Substitutions in a minibinder against a bacterial dioxygenase

The target was a bacterial dioxygenase.

Target sequence: MAKHTVCKVDELPVGRMTAFKAEGRSVLVYHLEDGFFATQANCTHVFAPLARGKIVDGCRIQCPFHRAQFDIRSGEVVEWANFPPGVQLLNVVRGEKALKTYPVTIVKGEVRIEM

Starting binder: DDEIEDDIKELRRAIKNKDAKKPRRLVARIIRQLIRDLRRMDRRIDRYEDRYDELEEKGNEEEAEEVAEEQQFDVMTFIARAMEIIEIILDALN

Computed backbone of the complex, before any changes:
């Protein structure tokens, strides 16, 4: 497991997220009211960049393409793809799948992820 | 798919003619083809992911983003057509 420095704590305000690339992969790092968290940067429904999405209610990430929602802390599906109407037809072949998450630690004012 | 279009035309004719047996058979055939098309879409999505991963590994970020946009257009077009076909089936069955 390698540790990577993403940013300083002060560089990512509460309620914000930032994409970070390490080991050839994009990771999405979030600053929530209770700390920092990290998930894979792409939606598990179809290949969609979660960085273009929205943090909902301070706890979920909503995908910009088909509006699947995931709990940021656990990566678990809260609501599967539901936009546009009819997207659920894809459920026959693309079922619910949680986001991969990565441990985040704070060291000397720096946000670090383990991959 | 030309096959689905032909089946839709025959379905409409069978309903207009009040055929007792053809509508059920035609709806079943159309649904089977839609399921095959869903499986094809699933494979295309996997190929988009492979293309994206390759481009991202090479550092071609702008091109990787174009693949994501291409996928979104393809998926949305597929969903729109599939919903159109389902609506035709539902209208035919009342």
């Amino acid at each position: 497991m390698a540790k990577h420095t993403v940013c300083k704590v002060d560089e990512l305000p509460v309620g914000r997220m930032t994409a970070f690339k390490a080991e050839g992969r994009s990771v999405l790092v979030y600053h929530l009211e209770d700390g920092f968290f990290a998930t894979q940067a792409n939606c598990t429904h179809v290949f969609a960049p979660l960085a273009r999405g929205k943090i909902v209610d301070g706890c979920r990430i909503q995908c910009p393409f088909h509006r699947a929602q995931f709990d940021i802390r656990s990566g678990e599906v809260v609501e599967w793809a539901n936009f546009p109407p009819g997207v659920q037809l894809l459920n026959v072949v693309r079922g619910e799948k949680a986001l991969k998450t990565y441990p985040v630690t704070i060291v000397k004012g720096e946000v670090r992820i383990e991959m | 798919d030309d096959e689905i279009e032909d089946d839709i035309k025959e379905l409409r004719r069978a309903i207009k003619n009040k055929d007792a047996k053809k509508p059920r058979r035609l709806v079943a055939r159309i649904i089977r083809q839609l399921i095959r098309d869903l499986r094809r879409m699933d494979r295309r999505i996997d190929r988009y992911e492979d293309r994206y991963d390759e481009l991202e590994e090479k550092g071609n970020e702008e091109e990787a983003e174009e693949v994501a946009e291409e996928q979104q257009f393809d998926v949305m077009t597929f969903i729109a057509r599939a919903m159109e076909i389902i609506e035709i089936i539902l209208d035919a069955l009342n």

All structures and outcomes here were computed predictions, and none was measured.

The first candidate combined the binder substitutions E49A, M76T, I79M and M83Q. E49 had rested against target F47, M76 against P84, I79 against G86 and V87, and M83 against G86 and L89. Predicted affinity fell sharply. A49 kept its partner and M79 reached target V87, L89 and L90, but T76 and Q83 only grazed the surface. Binder L38 and I86 also lost target L89. Poorer nonpolar coverage was a plausible cause, though no substitution was isolated.

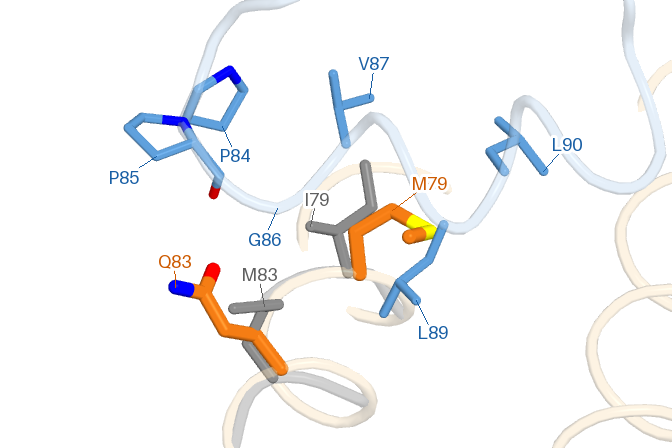
Binder I79M and M83Q near target G86, V87 and L89, with old side chains gray, new ones orange and target residues blue. Here and below, any dashes link polar atoms that lie close in one sampled model; only those that persist from model to model count as bonds in the text.

E69G removed a binder glutamate that formed a salt bridge with target R52. Predicted affinity stayed about level, and the starting design remained the baseline. G69 made no lasting contact. The bridge appeared dispensable, perhaps because binder E65 also paired with that arginine.

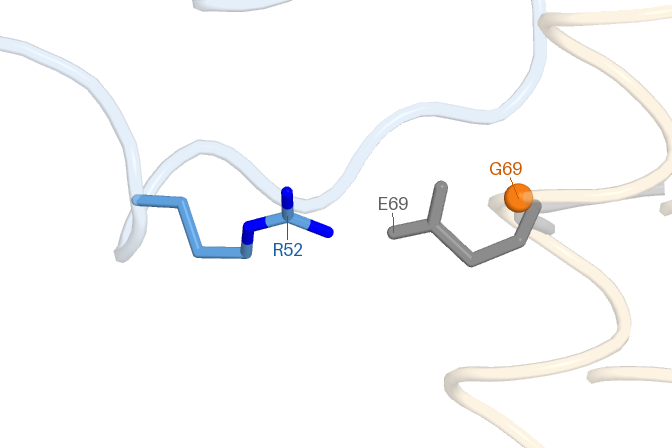
Binder E69G beside target R52.

V75I enlarged a residue in binder helix 3 that leaned on target H66. The candidate was expected to bind much like the baseline and was not kept. I75 touched target V46 as well as H66, so the extra carbon seemed to fit without offering an advantage.

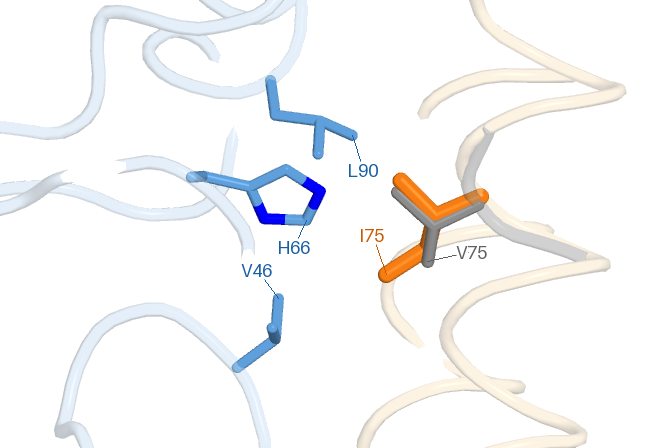
Binder V75I with target V46, H66 and L90.

A68L replaced an alanine in binder helix 3 that only brushed target F47 and F65. It was predicted to strengthen binding, and this candidate became the baseline. L68 nestled against target F47, P49 and F65, probably covering a hydrophobic patch that alanine was too short to fill. Nearby, binder Y48 gained target F47 and binder I45 gained target L90, while binder D42 added a backbone hydrogen bond to target R94.

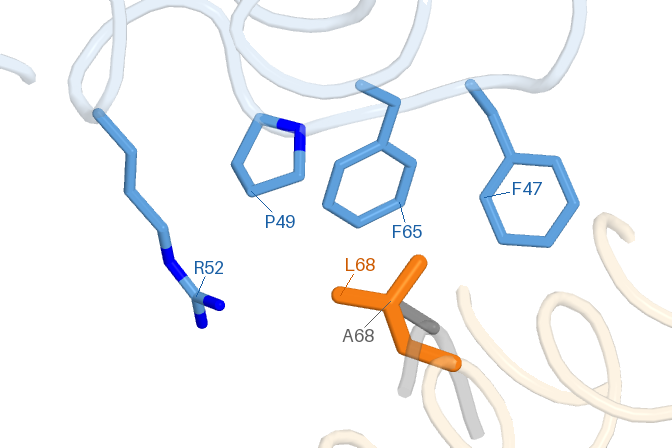
Binder A68L with target F47, P49, R52 and F65.

D46S, E49D, E65K and V75Q came next. Binder D46 and E65 had formed salt bridges with target R94 and R52, respectively, while E49 met target F47 and V75 skimmed target L90. This was expected to be a much weaker binder than the baseline. Both bridges disappeared, although D49 retained its contact and Q75 hydrogen-bonded to target H66. Removing two acids and placing a lysine near an arginine may have outweighed the new bond.

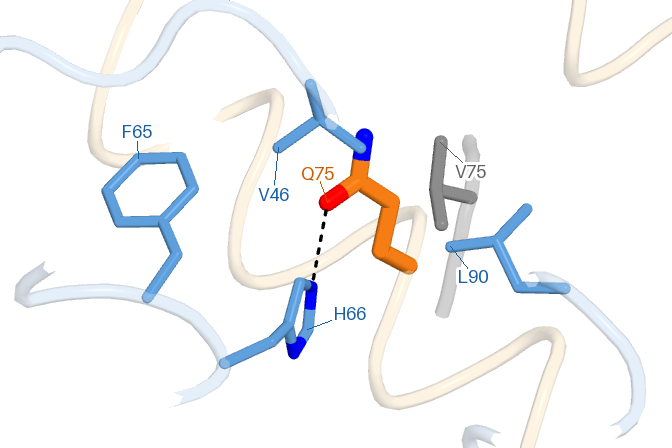
Binder V75Q with target V46, F65, H66 and L90.

Another candidate carried L38M, Y52S, Q71E and V75I. Binder L38 had lain against target L89, L90 and V93, and V75 lightly against L90. Binder Y52 and Q71 both touched target F47, with Q71 also hydrogen-bonding to the target V46 backbone. The set was predicted to weaken binding greatly. M38 met target L89 and V92, S52 still reached F47, and E71 and I75 touched V46, but the hydrogen bond was gone. Charged glutamate cannot donate that bond, and serine offers far less surface than tyrosine, so either could have contributed.

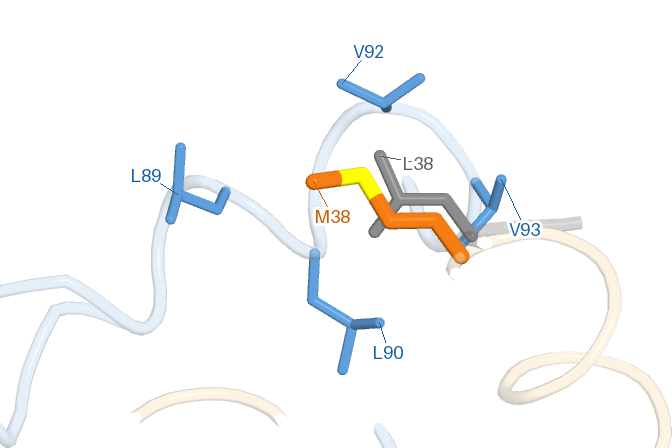
Binder L38M with target L89, L90, V92 and V93.

D46N, Y48N, Q72I and I79K were tried together. On the target, the old residues had engaged, in order, R94; F47; F65 and H66; and G86, V87 and L90. Predicted affinity fell far below the baseline. N46 held target R94 by a hydrogen bond in place of a salt bridge, N48 still touched F47, and I72 lost the hydrogen bond to H66. K79 bonded to the target P85 backbone, but burying its charge against a largely nonpolar loop may have been costly, as may the lost bridge.

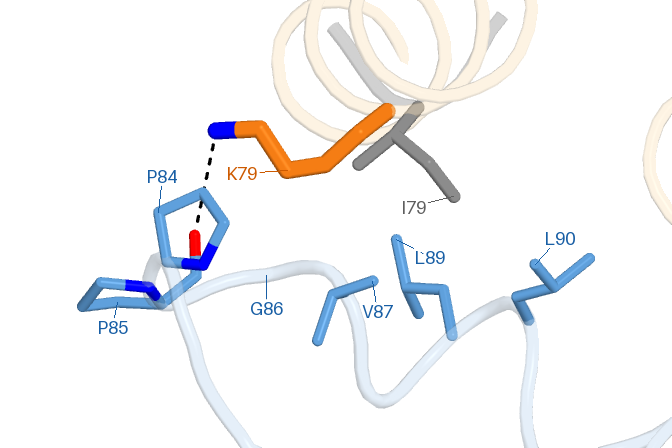
Binder I79K with target P84, P85, G86, V87 and L90.

The next candidate combined E49S, L68M, Q71H and M76K. Binder E49, L68 and Q71 had surrounded target F47, with L68 also reaching P49 and F65 and Q71 bonding to the V46 backbone. Binder M76 had covered target P84. A much weaker binder was predicted. S49, M68 and H71 preserved most of those contacts, but K76 had no stable partner, and binder Q72 lost its bond to target H66. Uncovering the proline was one possible cause among these simultaneous changes.

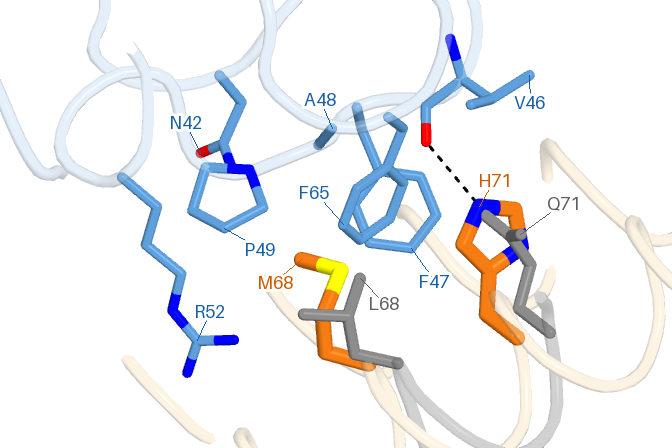
Binder L68M and Q71H with target V46, F47, P49 and F65.

L38S, E49N, Q71R and Q72F altered both contacting helices. Binder L38 had met target L89, L90 and V93, while the other three lay along target V46, F47, F65 and H66. Predicted affinity fell steeply, and the binder was modelled in a different position. S38 hydrogen-bonded to target R94 and the V93 backbone, whereas N49, R71 and F72 made no persistent contact. With the whole arrangement changed, the contacts could not single out a cause.

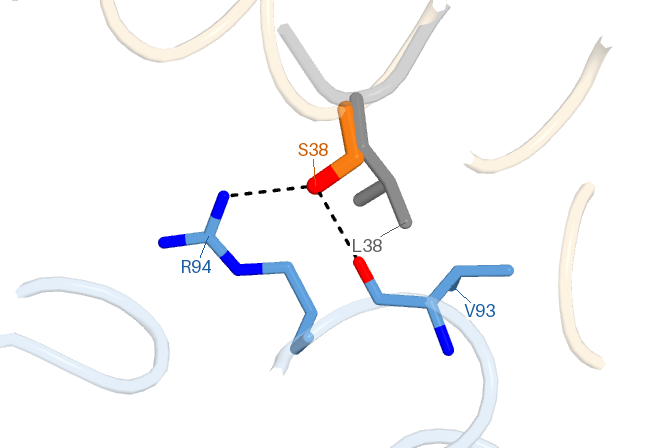
Binder L38S near target V93 and R94, with the old binder superimposed on the new pose.

L38Y, I45V, E49D and E65A followed. Binder L38 had touched target L89, L90 and V93, and I45 had sat among target V46, F47, L90 and R94. Binder E49 met target F47, and E65 paired with target R52. The combination was predicted to weaken binding severely. No reliable placement emerged, so new contacts could not be read. Shortening the centrally placed I45 while enlarging L38 might have spoiled the fit.

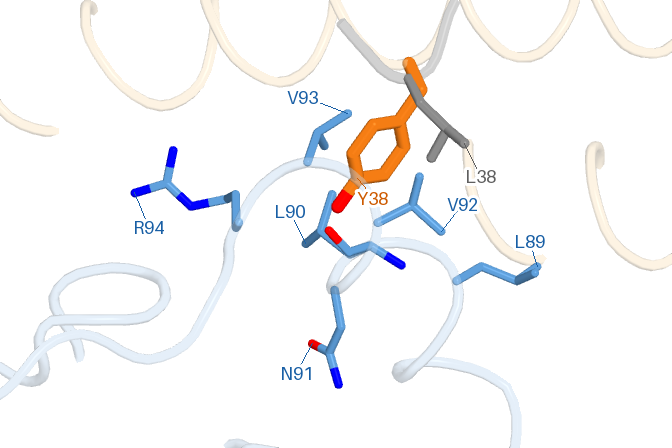
Binder L38Y overlaid on the earlier design's pose, near target L89, L90 and V93.

E56M, Q72H, M83K and I86E were then introduced. Binder E56 had made a backbone hydrogen bond to target K21, and Q72 had touched target F65 and bonded to H66. Binder M83 and I86 both met target L89, with M83 also on G86. Predicted affinity rose, and all four joined A68L in the baseline. M56 kept the backbone bond, and H72, K83 and E86 stayed against target F65, G86 and L89, respectively. Binder I79 gained target P84, but several contacts were lost, including the bond to H66. The contacts did not clearly explain the rise, and no single substitution could be credited.

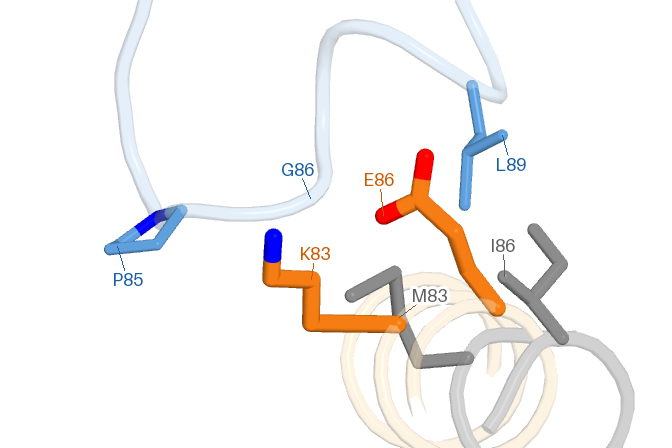
Binder M83K and I86E with target P85, G86 and L89.

K83N exchanged the new binder lysine, which rested on target G86, for a shorter, neutral residue. Predicted affinity fell, so lysine stayed. N83 still touched the glycine, leaving no lost contact to blame. Lysine's length or charge may have mattered.

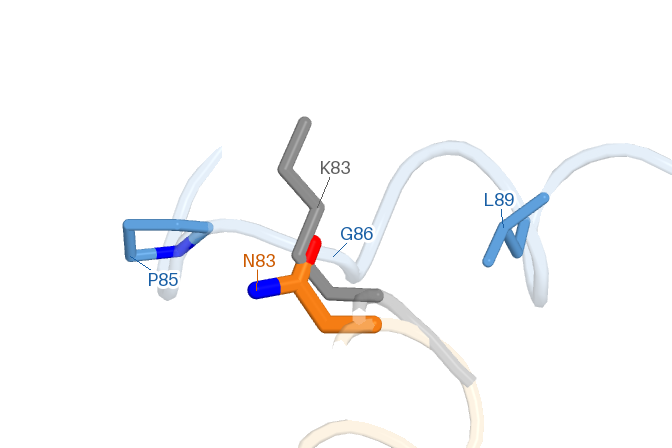
Binder K83N with target P85, G86 and L89.

D50A removed an acid in binder helix 2 that had no regular partner on the target. Predicted binding was essentially unchanged, and the baseline stood. A50 had no partner either, consistent with a position outside the interface.

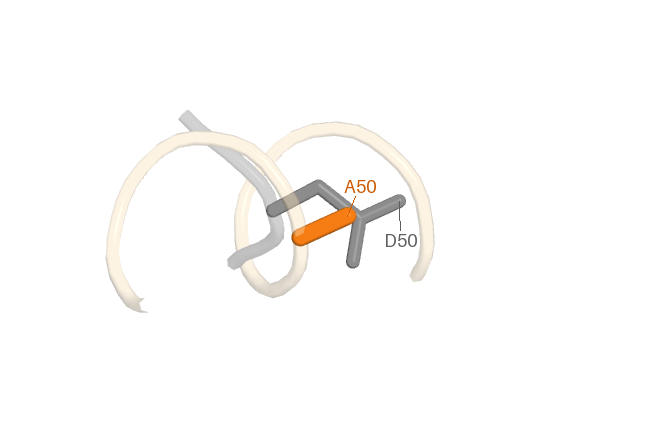
Binder D50A, with no target residue near enough to draw.

L38F, D42Y, E49D and Y52F made up another candidate. In this baseline, binder L38 only grazed target L89, L90 and V93, while D42 touched target V93 and formed a salt bridge with R94. Binder E49 and Y52 flanked target F47. The result was expected to be a far weaker binder, and its position on the target was uncertain. Losing the acid at 42 and crowding two rings onto adjacent helical turns were possible reasons.

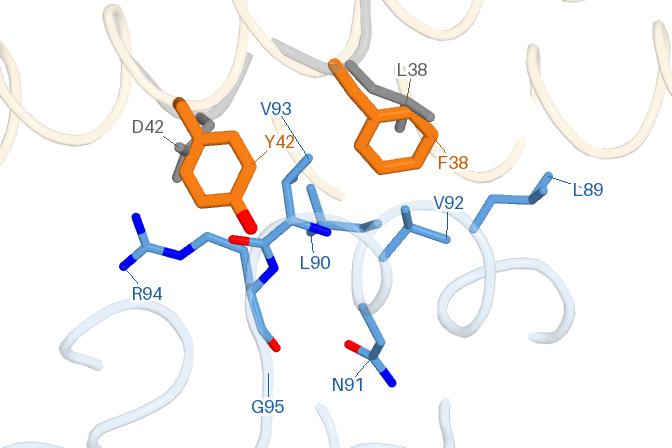
Binder D42Y and L38F overlaid on the earlier design's pose, near target L89, L90, V93 and R94.

E61D shortened a binder acid that lacked a consistent target contact in the baseline. Predicted affinity hardly moved, and the substitution was not carried forward. D61 did form a salt bridge with target K21, but competition from water may have left it little net value.

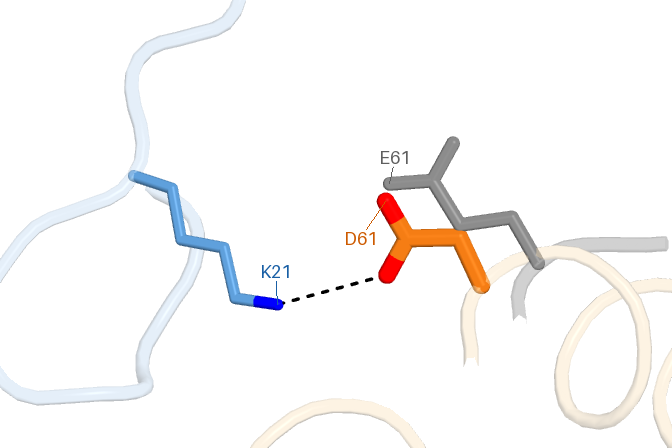
Binder E61D beside target K21.

I45S, E49D, M76A and K83M were applied together. Binder I45 had contacted target V46, F47, L90 and R94, and the other three had met target F47, P84 and G86, respectively. A large fall in affinity was predicted, with no dependable bound structure to inspect. Stripping nonpolar bulk from positions 45 and 76 was a reasonable explanation, though the other substitutions could have contributed.

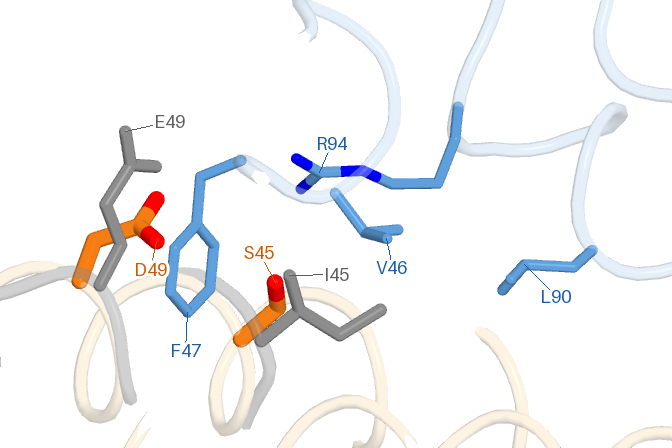
Binder I45S and E49D overlaid on the earlier design's pose, near target V46, F47, L90 and R94.

The best design carried E56M, A68L, Q72H, M83K and I86E. It had a confidently modelled interface and was expected to be a much stronger binder than the starting design.

Final binder: DDEIEDDIKELRRAIKNKDAKKPRRLVARIIRQLIRDLRRMDRRIDRYEDRYDELMEKGNEEEAEEVLEEQHFDVMTFIARAKEIEEIILDALN

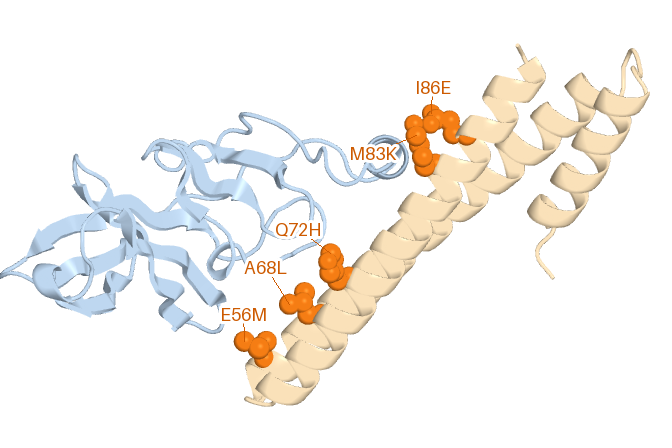
The final complex, with the target pale blue, the binder pale orange and side chains changed from the start as orange spheres.

Overall, the predictions favored nonpolar coverage of the target's loops by binder helices 2 and 3. Leucine at binder position 68, against target F47, P49 and F65, was the only gain traced to one substitution. The best design also kept binder I45 among target V46, F47 and L90, binder Y48, E49 and Y52 around target F47, and binder M76 and I79 over the target's P84 loop. Polar support came from binder D42 and D46 at target R94, E65 at target R52, and a hydrogen-bond donor, Q71, at the target V46 backbone. Evidence for these retained residues came from contacts and combined substitutions, so their individual importance remained uncertain.

Beside target G86, the predictions preferred lysine to asparagine at binder position 83, while M56, H72 and E86 were favored only as part of a group. They disfavored combinations that shrank binder I45 or M76, put lysine at 76 or 79, replaced L38 or E49, or removed acids facing target R94. Adding a salt bridge at binder position 61 or deleting one at 69 made little predicted difference.